Student: The target is a helix-turn-helix domain protein from Pseudomonadota: MPISSPRHAHDPVLTALGDAIRRSRRARGISQEDLAHVSAVDRSYMSSIERGVQNPGLVSIVRIARAMDMTVTELMAEAEL

The starting binder is a nanobody: EVQLLESGGGEVQPGGSLRLSCAASGFTFDDYGMHWYRQAPGKQREWVSTIQSDGLTLYASSVKGRFTISRDNAKNTLYLQMSSLRAEDTAVYYCAKIEHRRGRSTVNIYWGQGTLVTVKP

Predicted complex (target, then binder):
Amino acid sequence: MPISSPRHAHDPVLTALGDAIRRSRRARGISQEDLAHVSAVDRSYMSSIERGVQNPGLVSIVRIARAMDMTVTELMAEAEL
Amino acid sequence: EVQLLESGGGEVQPGGSLRLSCAASGFTFDDYGMHWYRQAPGKQREWVSTIQSDGLTLYASSVKGRFTISRDNAKNTLYLQMSSLRAEDTAVYYCAKIEHRRGRSTVNIYWGQGTLVTVKP
Repeated sequence: MPISSPRHAHDPVLTALGDAIRRSRRARGISQEDLAHVSAVDRSYMSSIERGVQNPGLVSIVRIARAMDMTVTELMAEAEL
Repeated sequence: EVQLLESGGGEVQPGGSLRLSCAASGFTFDDYGMHWYRQAPGKQREWVSTIQSDGLTLYASSVKGRFTISRDNAKNTLYLQMSSLRAEDTAVYYCAKIEHRRGRSTVNIYWGQGTLVTVKP
């Protein structure tokens, strides 16, 4: 039995989080490549997160928020979660 | 009232150095991350570097290793030391304070007037 997490494409929670990250990044003028780099994730993973087809773990969410000089609370508020 | 005043821009040769300063007032400087942005002619304003309230520094890949952001909380001043300057670094540089408003979907960014950096051929 594989242990890998299933992908959750089109999950409304993941879509909301991904949209909030993308909006927050664009509002700050940060490229997707730079956000990935400063968050210590690869660019394809960041792209998947922003598209809502990846369920990032809590540590990744914290890193992404911090890379944008945001708290997790602020990021979740942006996502309406 | 938040006020940000950049200085230190000018003309330099490729490979040269400049130090930008930003005098801040109207808020508790120590409590906020501070940011540098730049805007080249005909391009969108882009993020350059951030220094967070706890001192963590972040850099766009295009400037990492060449630029150093710092702050002096006693003087309410943000700095950007630029080294190994290239033609693509030519831009108006802006100091910025970012405030996440309570509630959804708004970010309030306070900008300075900008200071021009020109890297000559």

Where do they meet?

Tutor: All structures and binding outcomes here are computed, not measured. Numbering is sequential along each chain, with no antibody scheme. The site is mostly helical and rich in charge: the target presents Arg28 and Arg66, the acidic Asp34, Asp69, Glu74, Glu78 and Glu80, and nonpolar residues including Ile30, Val38 and Ala67. The binder's CDR2 loop gathers around target Arg66, CDR1 meets Asp69, and CDR3 reaches from Arg28 to Glu80. Its framework covers the target's stretch from Arg28 to Asp34.

Student: After changing arginine 104 to asparagine in CDR3, does the binder attach better?

Tutor: No, it is predicted to attach about as before. Arg104 forms a salt bridge with target Glu80, whereas Asn104 has no lasting contact, so that bridge seems to contribute little. The starting design remains the incumbent, the best so far, on which the next round builds.

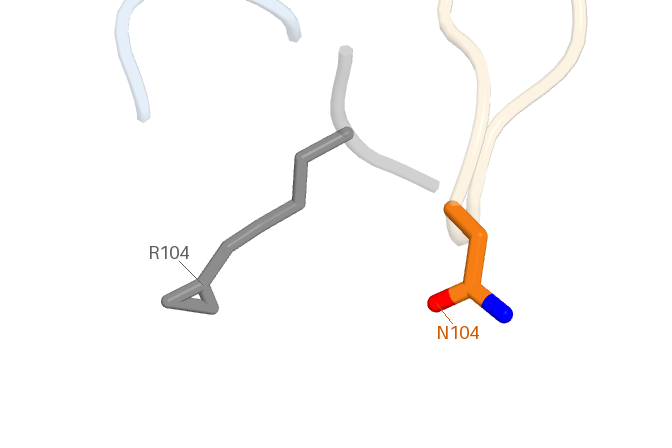
Arginine 104 to asparagine, with the old binder laid onto the new pose; old side chains are gray, new ones orange, and target residues, when near enough to appear, blue. Here and below, any dashes link polar atoms that lie close in one sampled model; the text goes by what most predictions agree on, which may be fewer bonds.

Student: Does histidine 100 to asparagine, also in CDR3, reduce affinity?

Tutor: No, predicted affinity increases. His100 simply rests against target Glu74. Asn100 keeps that contact and hydrogen-bonds to both Glu74 and target Arg28. An amide can donate and accept hydrogen bonds at once, which probably suits a place between opposite charges. Binder Ile98 loses its packing against Arg28, but this design becomes the incumbent.

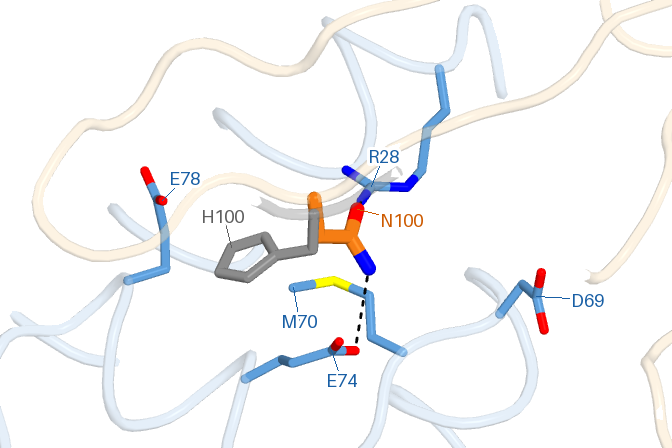
Histidine 100 to asparagine, among target Arg28, Asp69 and Glu74.

Student: How would glutamine 52 to aspartate, in CDR2, change engagement with the target?

Tutor: It greatly weakens modelled engagement. Gln52 hydrogen-bonds to the side chain and backbone of target Arg66 and lies against target Asp69. Asp52 trades those contacts for a salt bridge to Arg66, while binder Trp47 loses a backbone hydrogen bond to target Gly29. A negative charge so near Asp69 may cost more than the bridge returns. Gln52 stays.

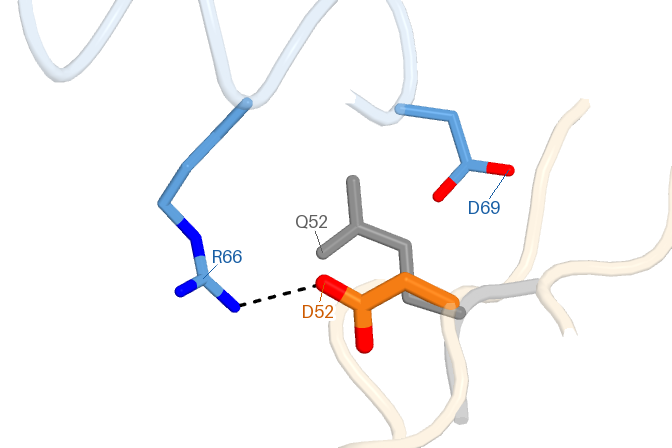
Glutamine 52 to aspartate, beside target Arg66 and Asp69.

Student: Assess whether glutamine 52 to leucine damages binding.

Tutor: It doesn't; predicted binding improves. Leu52 gives up the hydrogen bonds but fits against target Arg66 and Asp69, and binder Ile98 regains its contact with target Arg28. Charged residues also have carbon stems, and leucine plausibly covers these without adding a charge of its own. Leu52 joins Asn100 in the incumbent.

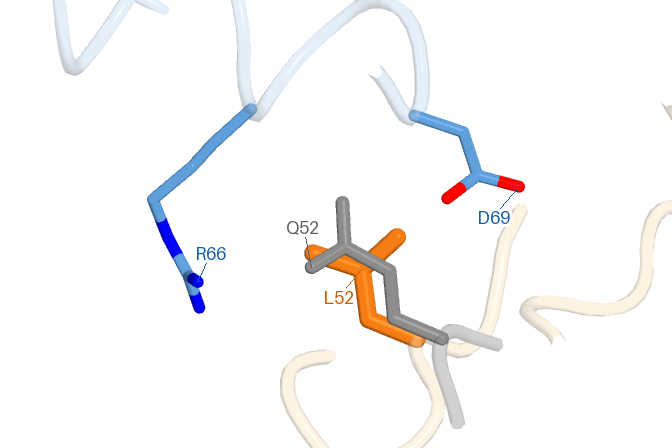
Glutamine 52 to leucine, beside target Arg66 and Asp69.

Student: Could leucine 58 to phenylalanine, arginine 102 to leucine, serine 105 to lysine and valine 107 to proline together boost binding?

Tutor: Yes, they are predicted to boost it, and all are carried forward. In CDR2, Phe58 keeps leucine's contacts with target Val38 and Ala67 and adds Arg66. In CDR3, Leu102 settles against target Glu74 and Ala77, where Arg102 has no stable partner. The backbone of Lys105 hydrogen-bonds to target Glu78, which Ser105 only grazes. Pro107 sits more closely than valine against target Ala27 and Arg28, although binder Ile98 loses its Arg28 packing. Broader packing may explain the gain, but this round cannot credit any one substitution.

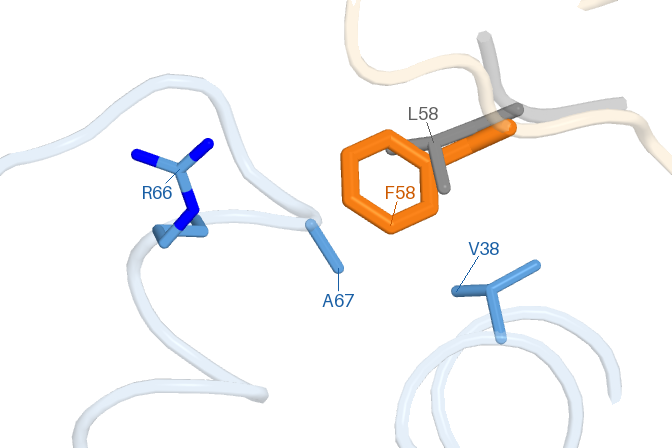
Leucine 58 to phenylalanine, with target Val38, Arg66 and Ala67.

Student: Does the binder attach better after changing arginine 104 to lysine?

Tutor: No, modelled attachment is much the same. Arg104 bridges to target Glu80 but also lies near the positive target Arg23. Lys104 leaves both and only brushes target Glu78, while binder Lys105 loses its backbone hydrogen bond and approaches Arg23. The Glu80 bridge again looks dispensable. The incumbent stands.

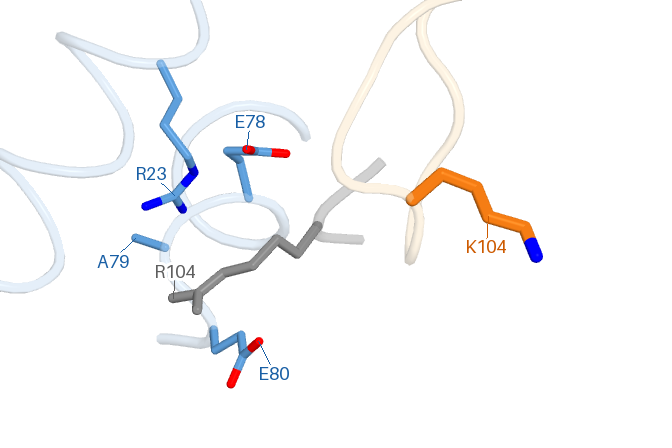
Arginine 104 to lysine, with target Arg23, Glu78 and Glu80.

Student: Does aspartate 31 to glutamate, in CDR1, reduce affinity?

Tutor: No, computed affinity seems steady. Neither residue holds a contact with the target, so a longer side chain with the same charge presumably has little to alter. Asp31 stays.

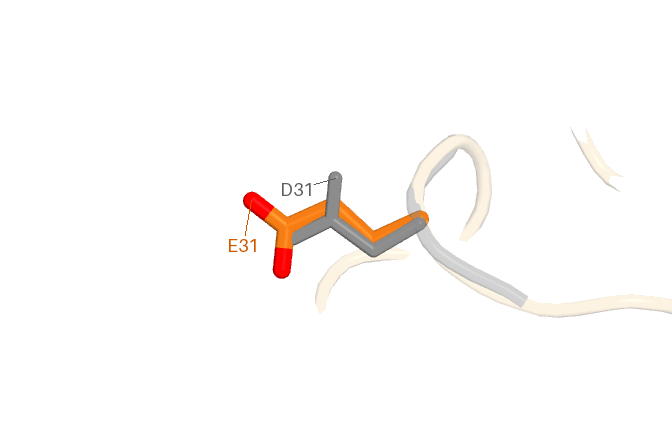
Aspartate 31 to glutamate, with no target residue near enough to show.

Student: How would aspartate 54 to tyrosine, in CDR2, change engagement?

Tutor: It weakens predicted engagement sharply. Asp54 forms a salt bridge with target Arg66; Tyr54 instead hydrogen-bonds to the backbone of target Ala67, and the binder shifts. Despite some new contacts, binder His35 loses its hydrogen bond to target Asp69, and binder Tyr37 exchanges the backbone of target Arg28 for that of Ala27. The small acid probably helps fix the pose, though lost charge and added bulk cannot be separated here. Asp54 is kept.

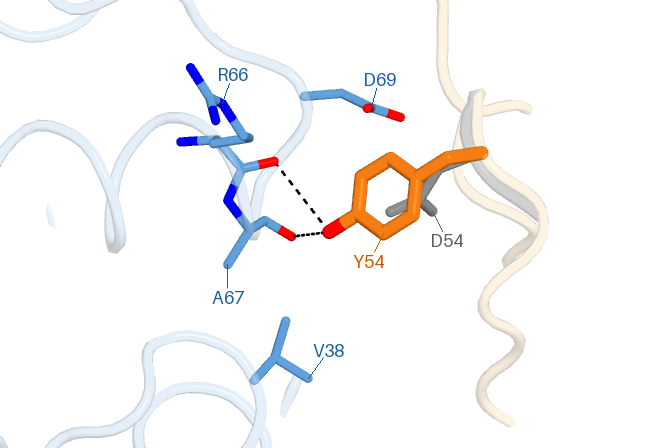
Aspartate 54 to tyrosine near target Arg66, Ala67 and Asp69, with the old binder laid onto the new pose.

Student: Does returning phenylalanine 58 to leucine damage binding?

Tutor: It doesn't; predicted binding is stable. Leu58 lacks the ring's contact with target Arg66 but still covers Val38 and Ala67, and binder Lys64 gains a hydrogen bond to target His37. Either nonpolar side chain seems to serve, so the earlier joint gain apparently doesn't require the ring. The incumbent keeps Phe58.

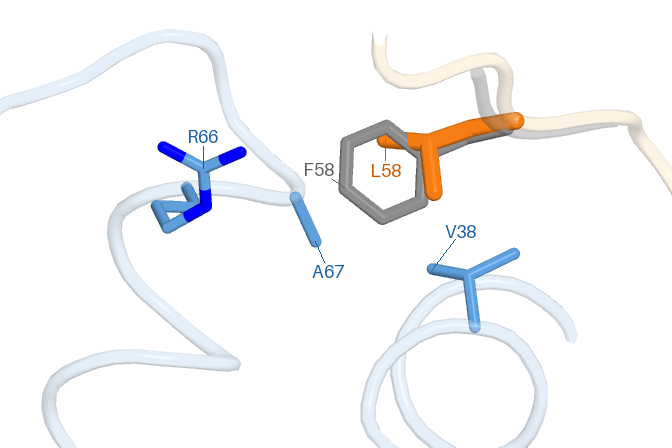
Phenylalanine 58 to leucine, with target Val38, Arg66 and Ala67.

Student: Could lysine 105 to glycine boost binding?

Tutor: No, binding is expected to stay level. Gly105 makes the same hydrogen bond to target Glu78, and because it comes from the binder's backbone, the side chain probably matters little. Nearby, binder Leu102 picks up target Thr73, while binder Arg104 and Pro107 shed some packing. Lys105 remains.

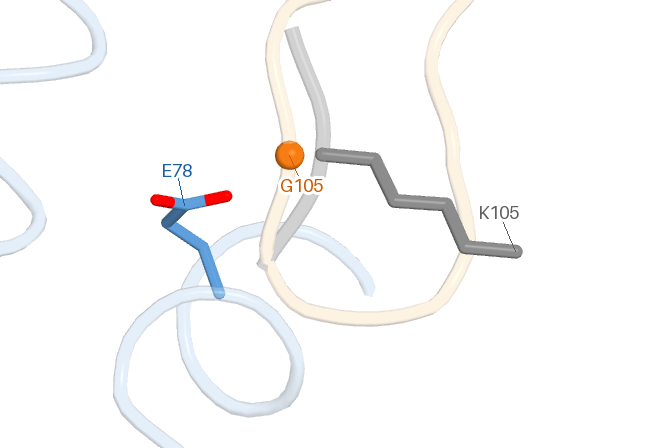
Lysine 105 to glycine, beside target Glu78.

Student: With leucine 102 to phenylalanine, does the binder attach better?

Tutor: No, about as before in the prediction. Leu102 lies against target Glu74 and Ala77, whereas Phe102 retains only Ala77, and binder Pro107 loses its packing with target Arg28. Extra bulk appears to offer nothing on this helix surface, so Leu102 stays.

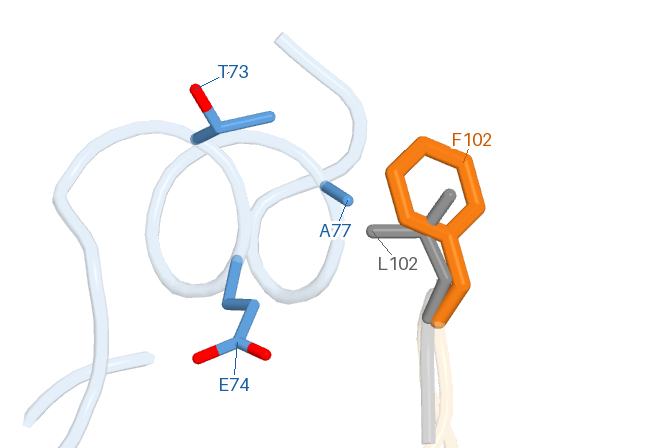
Leucine 102 to phenylalanine, with target Thr73, Glu74 and Ala77.

Student: Does glycine 33 to alanine, in CDR1, reduce affinity?

Tutor: Yes, predicted affinity decreases. Gly33 hardly reaches target Asp69, while the methyl of Ala33 presses against it. Binder Leu52 then loses its own Asp69 contact, and binder Arg104 and Lys105 lose contacts with target Arg23 and Glu78 respectively. The methyl may crowd a snug spot, so an added contact need not be a gain. Gly33 is retained.

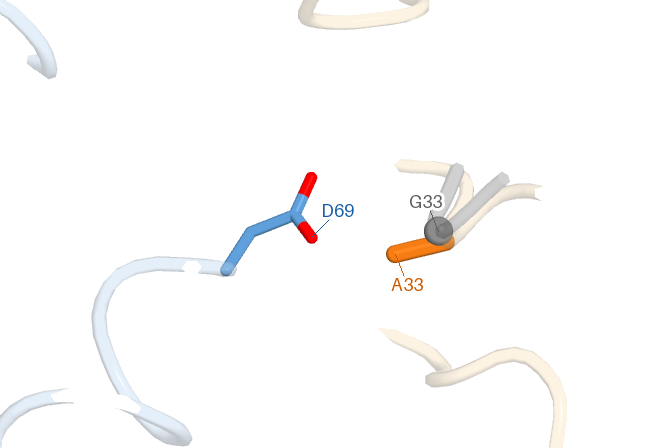
Glycine 33 to alanine, beside target Asp69.

Student: How would engagement change with leucine 52 to valine, phenylalanine 58 to tyrosine, isoleucine 98 to glutamine and asparagine 100 to aspartate together?

Tutor: It is predicted to weaken severely. No reliable arrangement of the complex emerges, so there are no new contacts to interpret. Valine might fall short of Leu52's reach to target Arg66 and Asp69. Aspartate cannot donate Asn100's hydrogen bonds to target Glu74 and the Asp69 backbone, and might be repelled there. These are guesses, and no single substitution can be blamed. The incumbent holds.

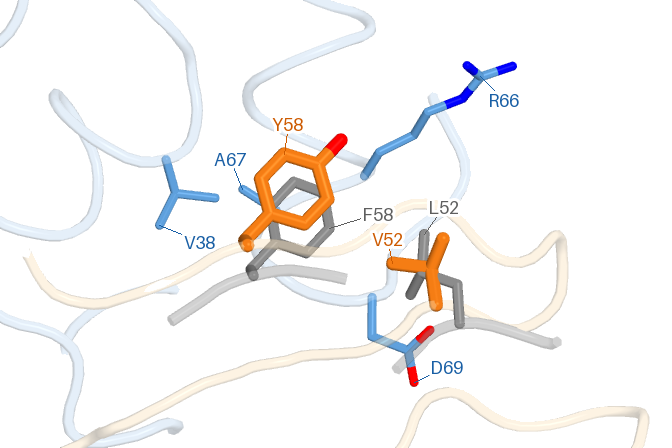
Phenylalanine 58 to tyrosine and leucine 52 to valine, with target Val38, Arg66, Ala67 and Asp69.

Student: Assess whether isoleucine 98 to tyrosine, in CDR3, damages binding.

Tutor: It doesn't; modelled binding is stable. Ile98 just skims target Arg28, while Tyr98 lies against both Arg28 and Asp69, and binder Arg104 gains a salt bridge to target Asp19. The contacts don't explain why these additions bring no benefit. Ile98 stays.

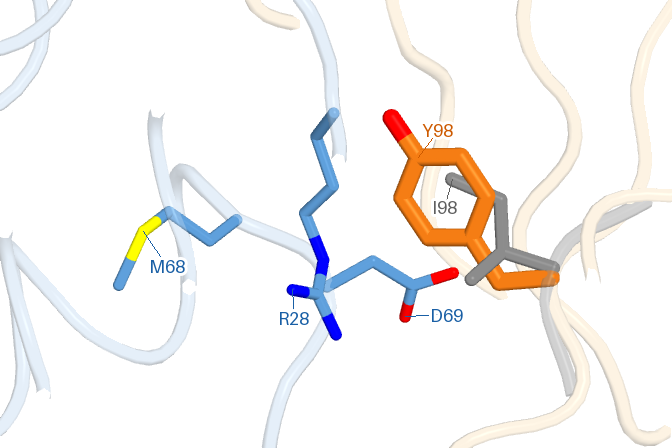
Isoleucine 98 to tyrosine, with target Arg28, Met68 and Asp69.

Student: Could asparagine 100 to tyrosine boost binding?

Tutor: No, it is expected to reduce binding greatly. Tyr100 still touches target Glu74 but loses the hydrogen bonds to Arg28, Glu74 and the Asp69 backbone. The binder moves, and its Leu102 comes away from target Glu74 and Ala77. Since histidine also trails asparagine, this spot seems to suit a compact amide better than a ring. Asn100 is kept.

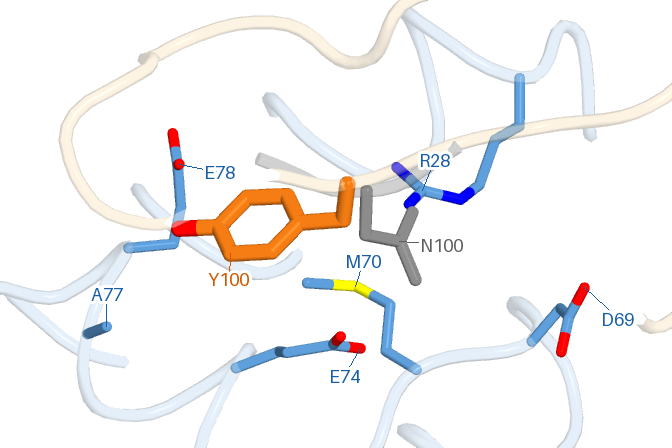
Asparagine 100 to tyrosine, among target Arg28, Asp69, Glu74 and Ala77.

Student: Does the binder attach better with leucine 52 to phenylalanine, leucine 56 to isoleucine, tyrosine 59 to histidine and isoleucine 98 to leucine?

Tutor: No, it is predicted to attach less well. In CDR2, Phe52 meets target Arg66 and Asp69 as leucine does, and positions 56 and 59 remain at the fringe of target Arg66 and Val38 respectively. Binder Leu98 and Trp47 even gain packing, against target Arg28 and Val38. These contacts don't account for the decline or single out a culprit. None of the substitutions is kept.

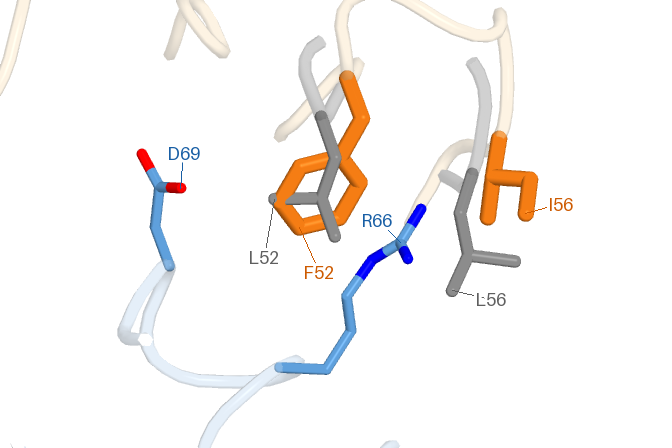
Leucine 52 to phenylalanine and leucine 56 to isoleucine, with target Arg66 and Asp69.

Student: Does tyrosine 59 to leucine reduce affinity?

Tutor: No, predicted affinity holds steady. Both side chains make only glancing contact with target Val38, which suggests a peripheral position. A new hydrogen bond from binder Lys64 to target His37 brings no evident benefit, and Tyr59 stays.

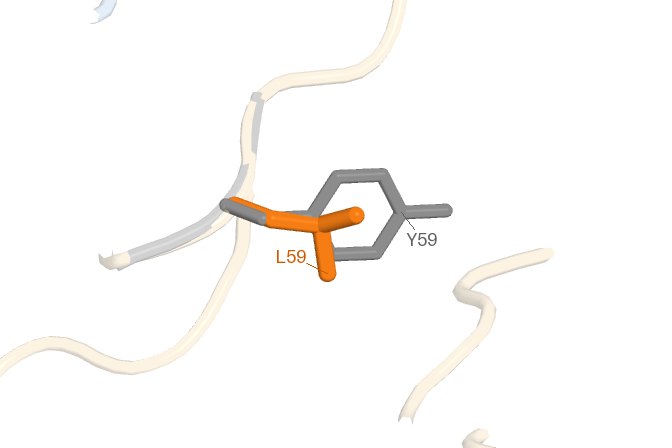
Tyrosine 59 to leucine, with no target residue near enough to show.

Student: Which design is best overall?

Tutor: The incumbent from the fifth round, which is predicted to bind far better than the start. It carries Leu52, Phe58, Asn100, Leu102, Lys105 and Pro107: EVQLLESGGGEVQPGGSLRLSCAASGFTFDDYGMHWYRQAPGKQREWVSTILSDGLTFYASSVKGRFTISRDNAKNTLYLQMSSLRAEDTAVYYCAKIENRLGRKTPNIYWGQGTLVTVKP

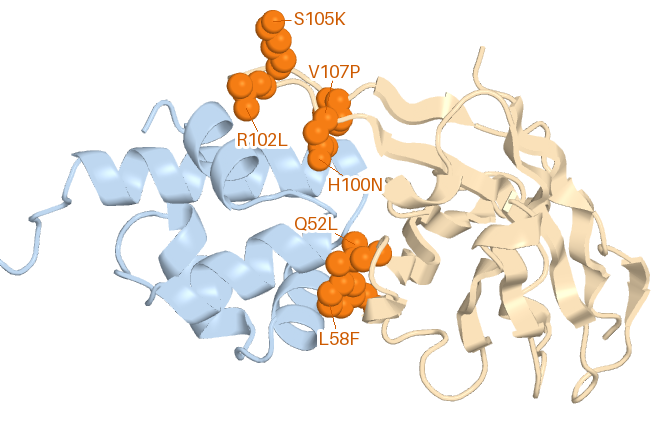
The whole final complex, with the target pale blue, the binder pale orange and side chains that differ from the start as orange spheres.

Student: What does this target want from a binder?

Tutor: The predictions favor a small, neutral amide at binder position 100, linking target Arg28, Glu74 and the Asp69 backbone. They favor leucine at 52, against target Arg66 and Asp69, and aspartate at 54, paired with Arg66.

Around that core, leucine or phenylalanine serves at binder position 58, over target Val38 and Ala67, and at 102, over target Ala77. Binder Pro107 covers target Ala27 and Arg28, though its own contribution is never isolated. Binder His35, Tyr37, Trp47 and Ser61 contact target Asp69, Arg28, Ile30 and Asp34 respectively, but no round varies them. Binder positions 31, 59, 98, 104 and 105 tolerate the single substitutions tried.

The predictions argue against an acid at binder position 52, tyrosine at 54 or 100, and even a methyl at 33. Charged as this surface is, they favor side chains that fit the space and suit all their neighbors over those that merely add a salt bridge or another contact.